Worked problems in redesigning a minibinder for a putative cytoplasmic protein from Enterobacterales

The target is a putative cytoplasmic protein from Enterobacterales, and the sequence shown may be one domain of it. The binder is an 82-residue minibinder. All structures here are predicted, and whether a mutation strengthens, weakens or leaves binding unchanged is also judged by computation, not by experiment.

Target sequence: MYTAYDRYRNPLDTGCRVMQNGSHLVGTIAAIHAENLPQDEVRHARCVELKGVNGYFAPEELMRLGRS
Starting design: MLEIDEEKFKRVAKEALDRAKEVFKENELSKDEKFDLAFNFLAEEILYNFFGKPYDPDENYEPPEERKKQYEEIVEEFLKGQ

This is the structural model for those sequences.
């Protein structure tokens, strides 16, 4: 089992609201494609898919919003 | 450690919160989402500008508890003025 962690080490999962660091892009995680990755590679791999957004994102470039 | 340049602190904080405002303008965010975004921008900019720590994906960037409360108050006041 693998856990994707954001830029500040908050856990990510499908349905999490996130912002891409360095841009104004805010989206919702549609999927995390990490099942074939070693745990220590997950944060750096472009494995996160956002709903309605083309491309893949690394967990480490995202910031989870709305945790409280 | 905490004898910091108050003028630099205010400038850095304003810059961080102004960046957060730009994200607010482009996205519909709940109050809690705005709070998290602004808090993280503020904490990261202070860490970088006053403590010289570069981003490290394997390190926890959590500020000391008293500093966290200070940032929370700043962000709460900032959001009230929006």
């Amino acid at each position: 089992m693998y856990t994707a962690y954001d830029r500040y080490r908050n856990p990510l999962d499908t349905g999490c609201r996130v912002m891409q660091n360095g841009s104004h892009l805010v989206g919702t995680i549609a999927a995390i494609h990490a099942e074939n990755l070693p745990q220590d590679e997950v944060r750096h791999a472009r494995c996160v898919e956002l709903k309605g957004v083309n491309g893949y994102f690394a967990p480490e470039e995202l910031m989870r919003l709305g945790r409280s | 450690m905490l004898e910091i340049d108050e003028e630099k602190f205010k400038r850095v904080a304003k810059e961080a919160l102004d960046r957060a405002k730009e994200v607010f303008k482009e996205n519909e965010l709940s109050k809690d989402e705005k709070f998290d975004l602004a808090f993280n921008f503020l904490a990261e900019e202070i860490l970088y500008n006053f403590f010289g720590k570069p981003y490290d994906p394997d390190e926890n960037y959590e500020p000391p508890e008293e500093r966290k409360k200070q940032y929370e108050e700043i962000v709460e006041e900032f959001l009230k003025g929006q």

The starting design is modelled with the end of its helix 1, the loop after it, helix 2 and a later loop against the target. On helix 2, Glu33 and Glu44 form salt bridges with the target's Arg17 and Arg7. Between them, Leu37 and Phe41 cover Met19, reaching Leu65 and Met63 respectively, while Asn40 lies on Tyr8 and Met63. The side chain of Asp36 hydrogen-bonds to the backbone of Gly66 and Arg67. Before helix 2, Val23, Glu26 and Asn27 meet His24. In the later loop, Tyr55, Pro57 and Asp58 meet a stretch that includes Arg7, Arg9 and Arg43. This design is the first reference; a mutation is carried forward only if it beats the reference.

Problem 1. N27W + E33D changes the loop before helix 2 and shortens an acid on that helix. Does the pair help?

Solution. It is expected to hurt badly, so the reference stays. Asn27 hydrogen-bonds through its side chain to the backbone of His24 and touches Val26; Glu33 pairs with Arg17 and lies on Leu65. The model no longer places the variant with confidence. A bulky tryptophan may not fit where asparagine did, but the two effects cannot be separated.

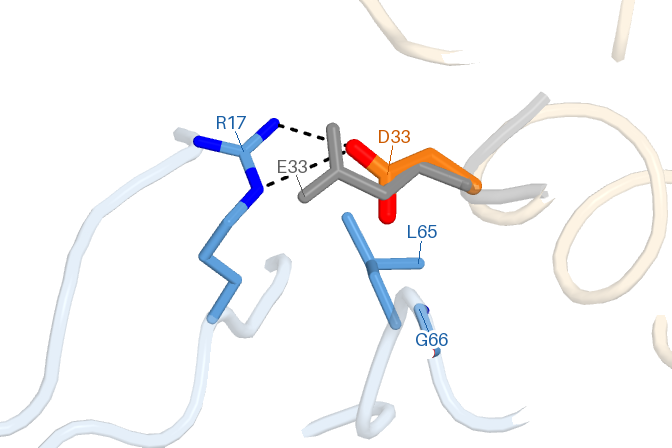
Close-up of E33D, with the old side chain in gray, the new one in orange and the target's Arg17, Leu65 and Gly66 in blue. Here and below, any dashes link polar atoms that lie close in one sampled model; the text goes by what most predictions agree on, which may be fewer bonds.

Problem 2. F41K + E44A falls on helix 2, replacing an aromatic residue with a charged one and an acid with a small neutral one. What follows?

Solution. The pair is inferior by the score, and the reference is kept. Phe41 covers Met19 and Met63; Lys41 keeps only Met19 and adds a hydrogen bond to the backbone of Ser23. Glu44 holds Arg7 and Tyr8, whereas Ala44 merely grazes Asn21. Losing a negative charge beside an arginine probably contributes.

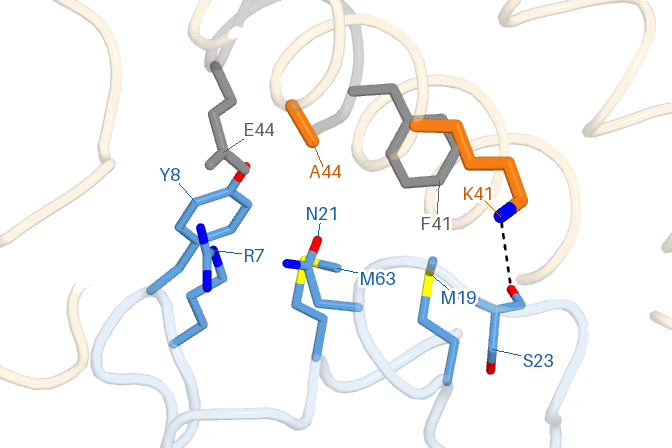
Close-up of F41K and E44A, with the target's Arg7, Tyr8, Met19, Asn21, Ser23 and Met63.

Problem 3. N27F + D36Y puts one aromatic ring in the loop and another on helix 2. Are they accommodated?

Solution. The pair is predicted to destabilize the complex strongly and is dropped. The side chains of Asn27 and Asp36 both hydrogen-bond to target backbone, at His24 and at Gly66 and Arg67. Phenylalanine cannot make such a bond, and tyrosine is much larger than aspartate, a plausible reason why no reliable placement emerges.

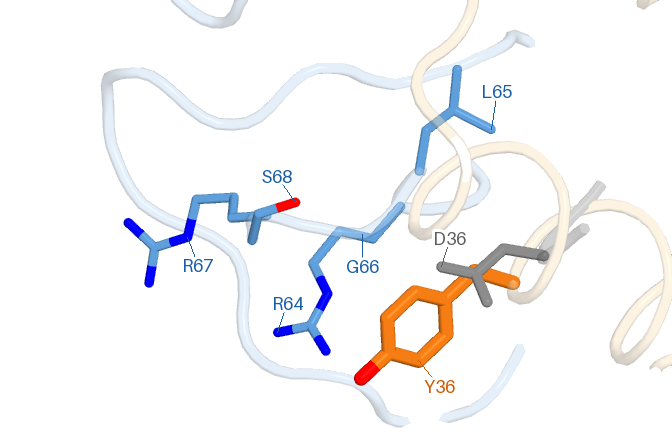
Close-up of D36Y, with the target's Arg64, Leu65, Gly66, Arg67 and Ser68.

Problem 4. N40S swaps one polar residue for a smaller one in the middle of helix 2. Does it matter?

Solution. Hardly: binding is predicted to be about the same, and the reference stays. Ser40 still lies on Tyr8 and Met63 and gains a hydrogen bond to Arg67. Elsewhere Phe41 loses Met63 and Tyr55 loses its bond to Arg43, while Phe35 and Asp36 pick up Ser68. These gains and losses may roughly cancel.

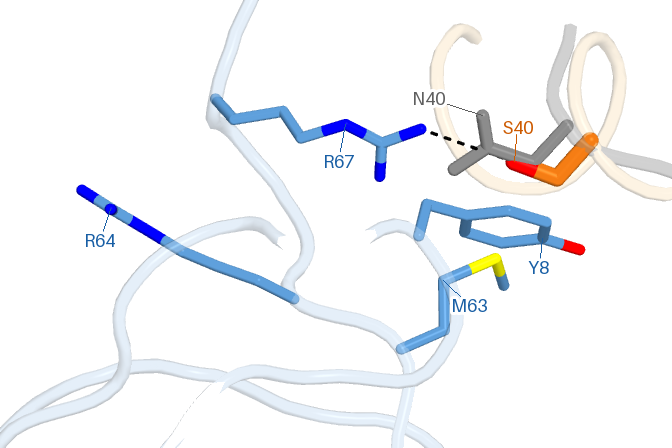
Close-up of N40S, with the target's Tyr8, Met63, Arg64 and Arg67.

Problem 5. E33T + D58F removes two acids, one on helix 2 and one in the later loop. Can the design spare them?

Solution. Apparently not; the step is expected to hurt a great deal, and the reference is unchanged. Glu33 makes the salt bridge to Arg17, while Asp58 bonds to Arg9 through its backbone. Threonine carries no charge to pair with Arg17, a likely part of the loss, though D58F may share the blame. The new pose is too uncertain to read.

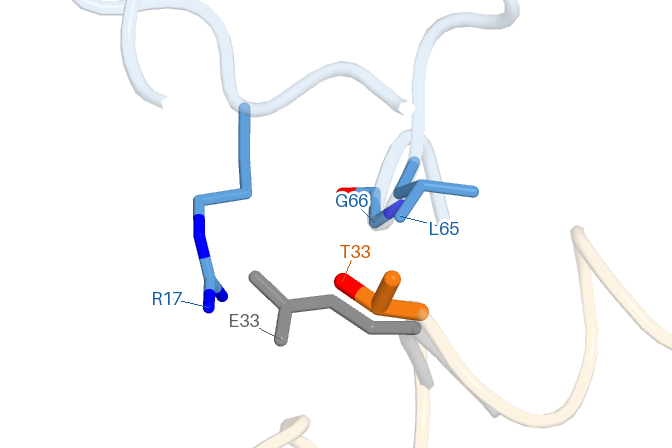
Close-up of E33T laid onto the earlier design's pose, with the target's Arg17, Leu65 and Gly66.

Problem 6. D36E keeps the charge on helix 2 but lengthens the side chain. Is that harmless?

Solution. No, it is inferior by the score, and aspartate remains. Asp36 reaches the backbone of Gly66 and Arg67. Since the charge is unchanged, the extra length is the likely difficulty, though the variant's own contacts cannot be trusted.

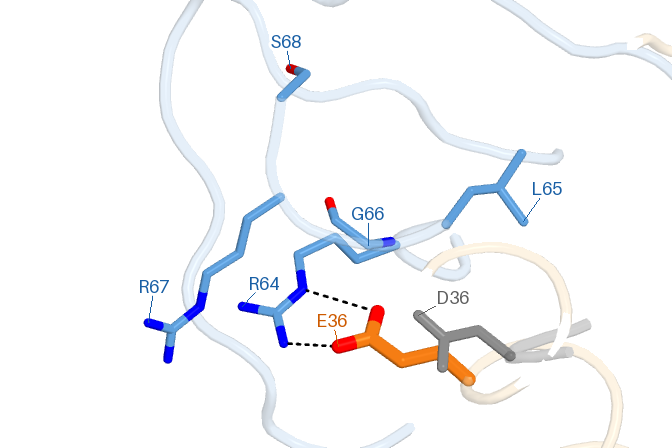
Close-up of D36E, with the target's Arg64, Leu65, Gly66, Arg67 and Ser68.

Problem 7. D36L places a greasy side chain at that same position. Does it do better?

Solution. It is predicted to destabilize the complex severely, and the reference holds. Leucine cannot replace the side-chain hydrogen bonds of Asp36 to the backbone of Gly66 and Arg67, which probably matters here. Again the prediction settles on no dependable pose.

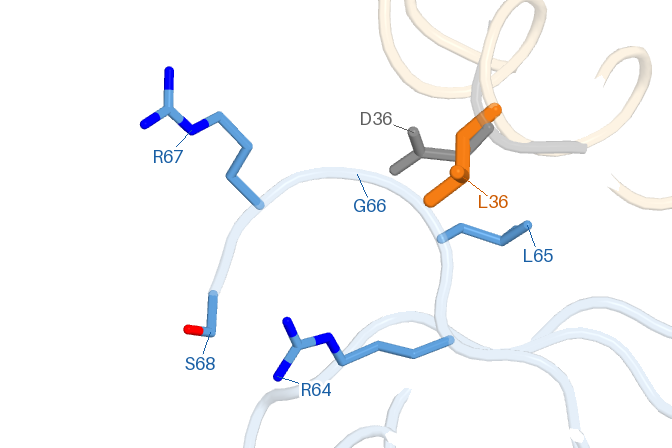
Close-up of D36L, with the target's Arg64, Leu65, Gly66, Arg67 and Ser68.

Problem 8. L37D + Y55M puts a charge on helix 2 and removes an aromatic residue from the later loop. What is the effect?

Solution. The pair is far inferior by the score and is not kept. Leu37 sits against Met19 and Leu65, so an acid there would probably face greasy neighbours. Tyr55 touches Arg7 and hydrogen-bonds to Arg43 and the backbone of Glu60, and methionine has no hydroxyl to offer. With no confident model, the shares remain unknown.

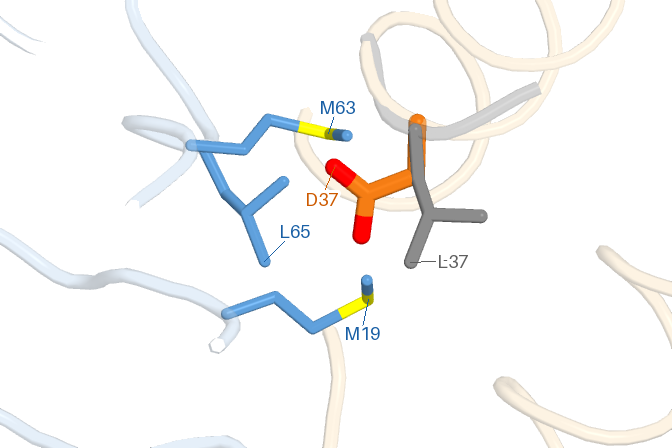
Close-up of L37D laid onto the earlier design's pose, with the target's Met19, Met63 and Leu65.

Problem 9. D32K + E44D reverses a charge near the start of helix 2 and shortens an acid further along. Is this a gain?

Solution. It is expected to hurt, so the reference stands. Yet the contacts look no poorer: Lys32 lies on Gly66 and Ser68, which Asp32 only skims, and Asp44 keeps its links to Arg7 and Tyr8. They do not explain the result; a positive charge near Arg67 may be unwelcome.

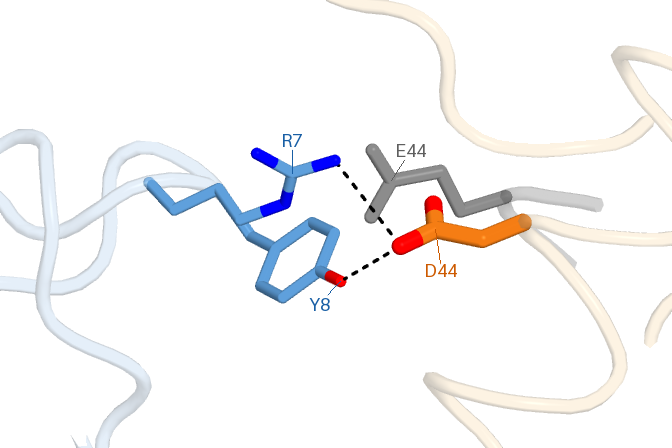
Close-up of E44D, with the target's Arg7 and Tyr8.

Problem 10. E33D + E59F shortens the helix 2 acid again, now alongside an aromatic residue in the later loop. Does this pairing work?

Solution. It is predicted to destabilize the complex greatly, and the reference is retained. Glu33 pairs with Arg17 and covers Leu65; Glu59 makes only slight contact with Arg9. Aspartate keeps the charge but is shorter, which may weaken the pairing. E59F could also be at fault, and the pose is not reliable.

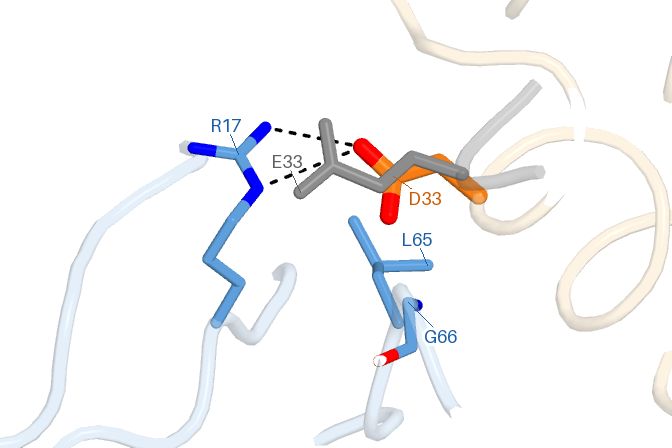
Close-up of E33D, with the target's Arg17, Leu65 and Gly66.

Problem 11. E22Y + P57H alters the end of helix 1 and the later loop. Do the new rings find partners?

Solution. They do not, and the pair is inferior by the score; the reference continues. Tyr22 skims His24 just as Glu22 does. Pro57 gives up its backbone hydrogen bond to Arg43 and its contact with His44, leaving His57 only near Arg7. Glu26 and Asn27 also lose their hold on His24. These losses probably outweigh a new Leu37 contact with Met63.

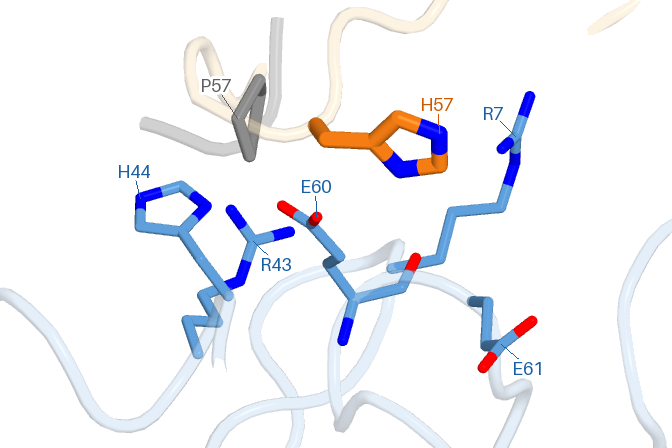
Close-up of P57H, with the target's Arg7, Arg43, His44, Glu60 and Glu61.

Problem 12. E22H + L29I changes the end of helix 1 and reshapes a greasy residue in the loop after it. Is the change mild?

Solution. Far from it: the pair is expected to hurt severely, and the reference remains. Glu22 has little contact with His24, while Leu29 rests on Val26. Isoleucine is as greasy as leucine, so lost greasiness is not the answer. The contacts leave this result unexplained, since the variant has no trustworthy pose.

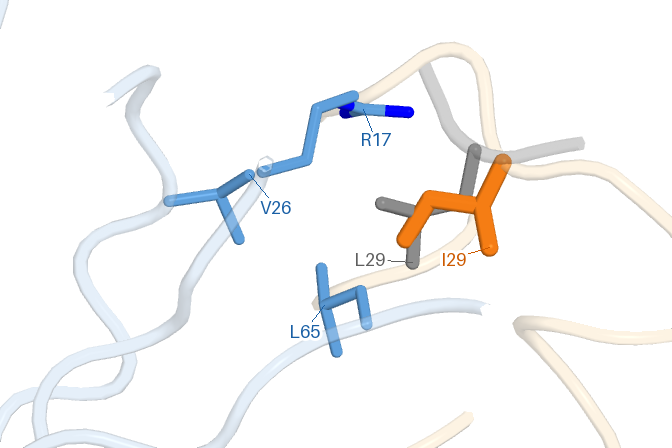
Close-up of L29I, with the target's Arg17, Val26 and Leu65.

Problem 13. E44Y + P57A replaces the acid near Arg7 with an aromatic residue and trims the proline in the later loop. Does it pay?

Solution. The complex is predicted to be strongly destabilized, so neither mutation is adopted. Glu44 forms a salt bridge with Arg7 and a hydrogen bond to Tyr8; tyrosine lacks the negative charge, a likely cost. Pro57 touches His44, and P57A may add to the damage. The model gives no firm new contacts.

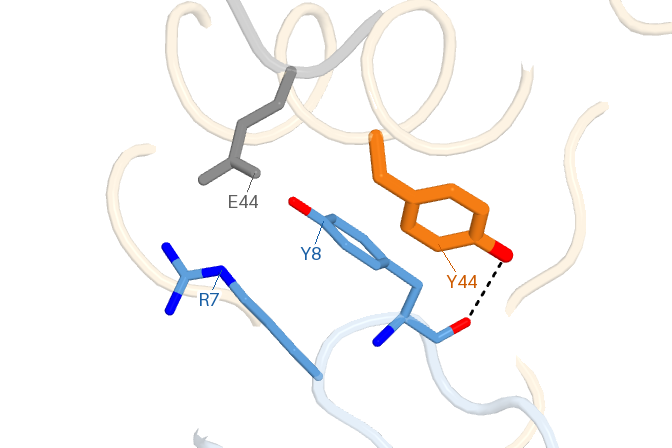
Close-up of E44Y, with the target's Arg7 and Tyr8.

Problem 14. L37I makes a subtle change of shape on helix 2. Can so small a mutation register?

Solution. Yes, it is superior by the score, and L37I enters the reference. Ile37 keeps Met19 and Leu65, as suits a greasy side chain among greasy neighbours. Elsewhere Asp58 gains a salt bridge with Arg43 and Asn60 touches Arg9, while Phe41 loses Met63 and Tyr55 its bond to Arg43. The contacts only partly account for the gain.

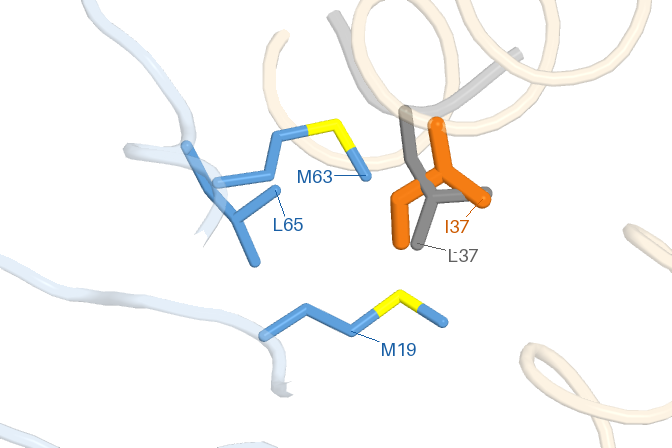
Close-up of L37I, with the target's Met19, Met63 and Leu65.

Problem 15. M1G + D36T, added to L37I, changes the first residue and puts a small polar residue on helix 2. What happens?

Solution. The pair is predicted to stabilize the complex, and both mutations join the reference. Residue 1 has no steady target contact before or after. Thr36 keeps a side-chain hydrogen bond to the backbone of Gly66, gives up the one to Arg67, and now lies on Met63 and Leu65. Being small, with both a hydroxyl and a methyl, it may suit this mixed surface. Asp32 and Phe35 also reach Arg67.

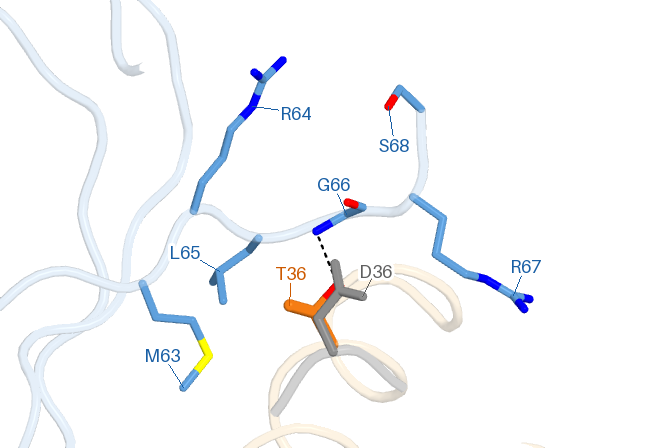
Close-up of D36T, with the target's Met63, Arg64, Leu65, Gly66, Arg67 and Ser68.

Problem 16. F9L + V23I changes two greasy residues of helix 1, the second near its end. Is either swap felt?

Solution. Together they are expected to help, and both are carried forward. Residue 9 has no steady contact with the target in either form. Ile23 covers Met19 and His24 just as Val23 does; its slightly larger greasy surface may help, but the contacts do not show which mutation matters.

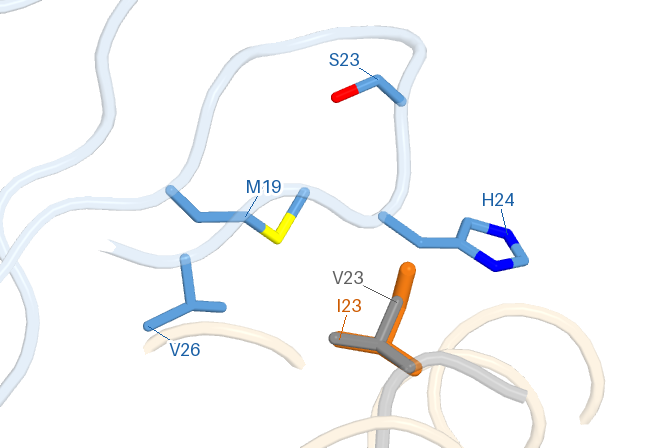
Close-up of V23I, with the target's Met19, Ser23, His24 and Val26.

Problem 17. E26A + E33L removes an acid from helix 1 and another from helix 2 of the improved reference. Can it tolerate that?

Solution. It is far inferior by the score, and the reference stands. Glu26 hydrogen-bonds to His24, and Glu33 pairs with Arg17 while touching Leu65. Neither alanine nor leucine can form those polar links, which probably explains much of the loss, though not how it divides. The variant's placement is uncertain.

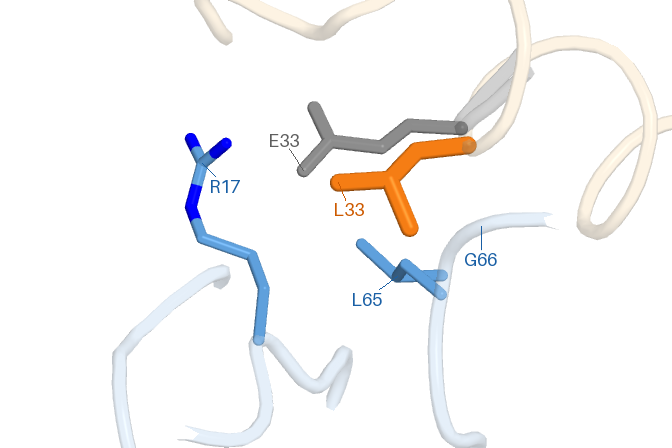
Close-up of E33L laid onto the earlier design's pose, with the target's Arg17, Leu65 and Gly66.

The best design is therefore the reference from Problem 16, carrying M1G + F9L + V23I + D36T + L37I. It is predicted to be far superior to the starting design, with a confidently modelled interface; whether it really binds is unknown.

Final design: GLEIDEEKLKRVAKEALDRAKEIFKENELSKDEKFTIAFNFLAEEILYNFFGKPYDPDENYEPPEERKKQYEEIVEEFLKGQ

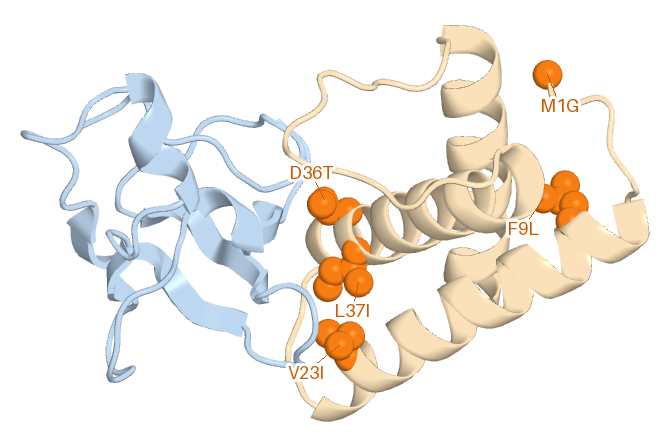
The whole final complex, with the target in pale blue, the binder in pale orange and the side chains that differ from the start as orange spheres.

What does this target want from a binder? The predictions favor a helix 2 that sets greasy side chains between acids. Position 37 wants a greasy residue, with isoleucine ahead of leucine, against Met19, Met63 and Leu65; Phe41 serves the same patch. Glu33 and Glu44 face Arg17 and Arg7, and every replacement tried at either scores worse, even aspartate, though always alongside another mutation. Position 36 favors a small residue that can hydrogen-bond to the backbone of Gly66: glutamate and leucine each fail alone, tyrosine fails in a pair, and threonine succeeds alongside M1G. Position 40 accepts asparagine or serine.

Around His24, a greasy residue at 23 and the polar Glu26 and Asn27 are worth keeping, and large aromatics at 27 are best avoided. In the later loop, Tyr55, Pro57 and Asp58 meet an arginine-rich stretch, and the changes tried there all sit in losing pairs, so caution is advised rather than a firm rule. In the final model, Asp32 also pairs with Arg67, which argues for an acid there and against a lysine.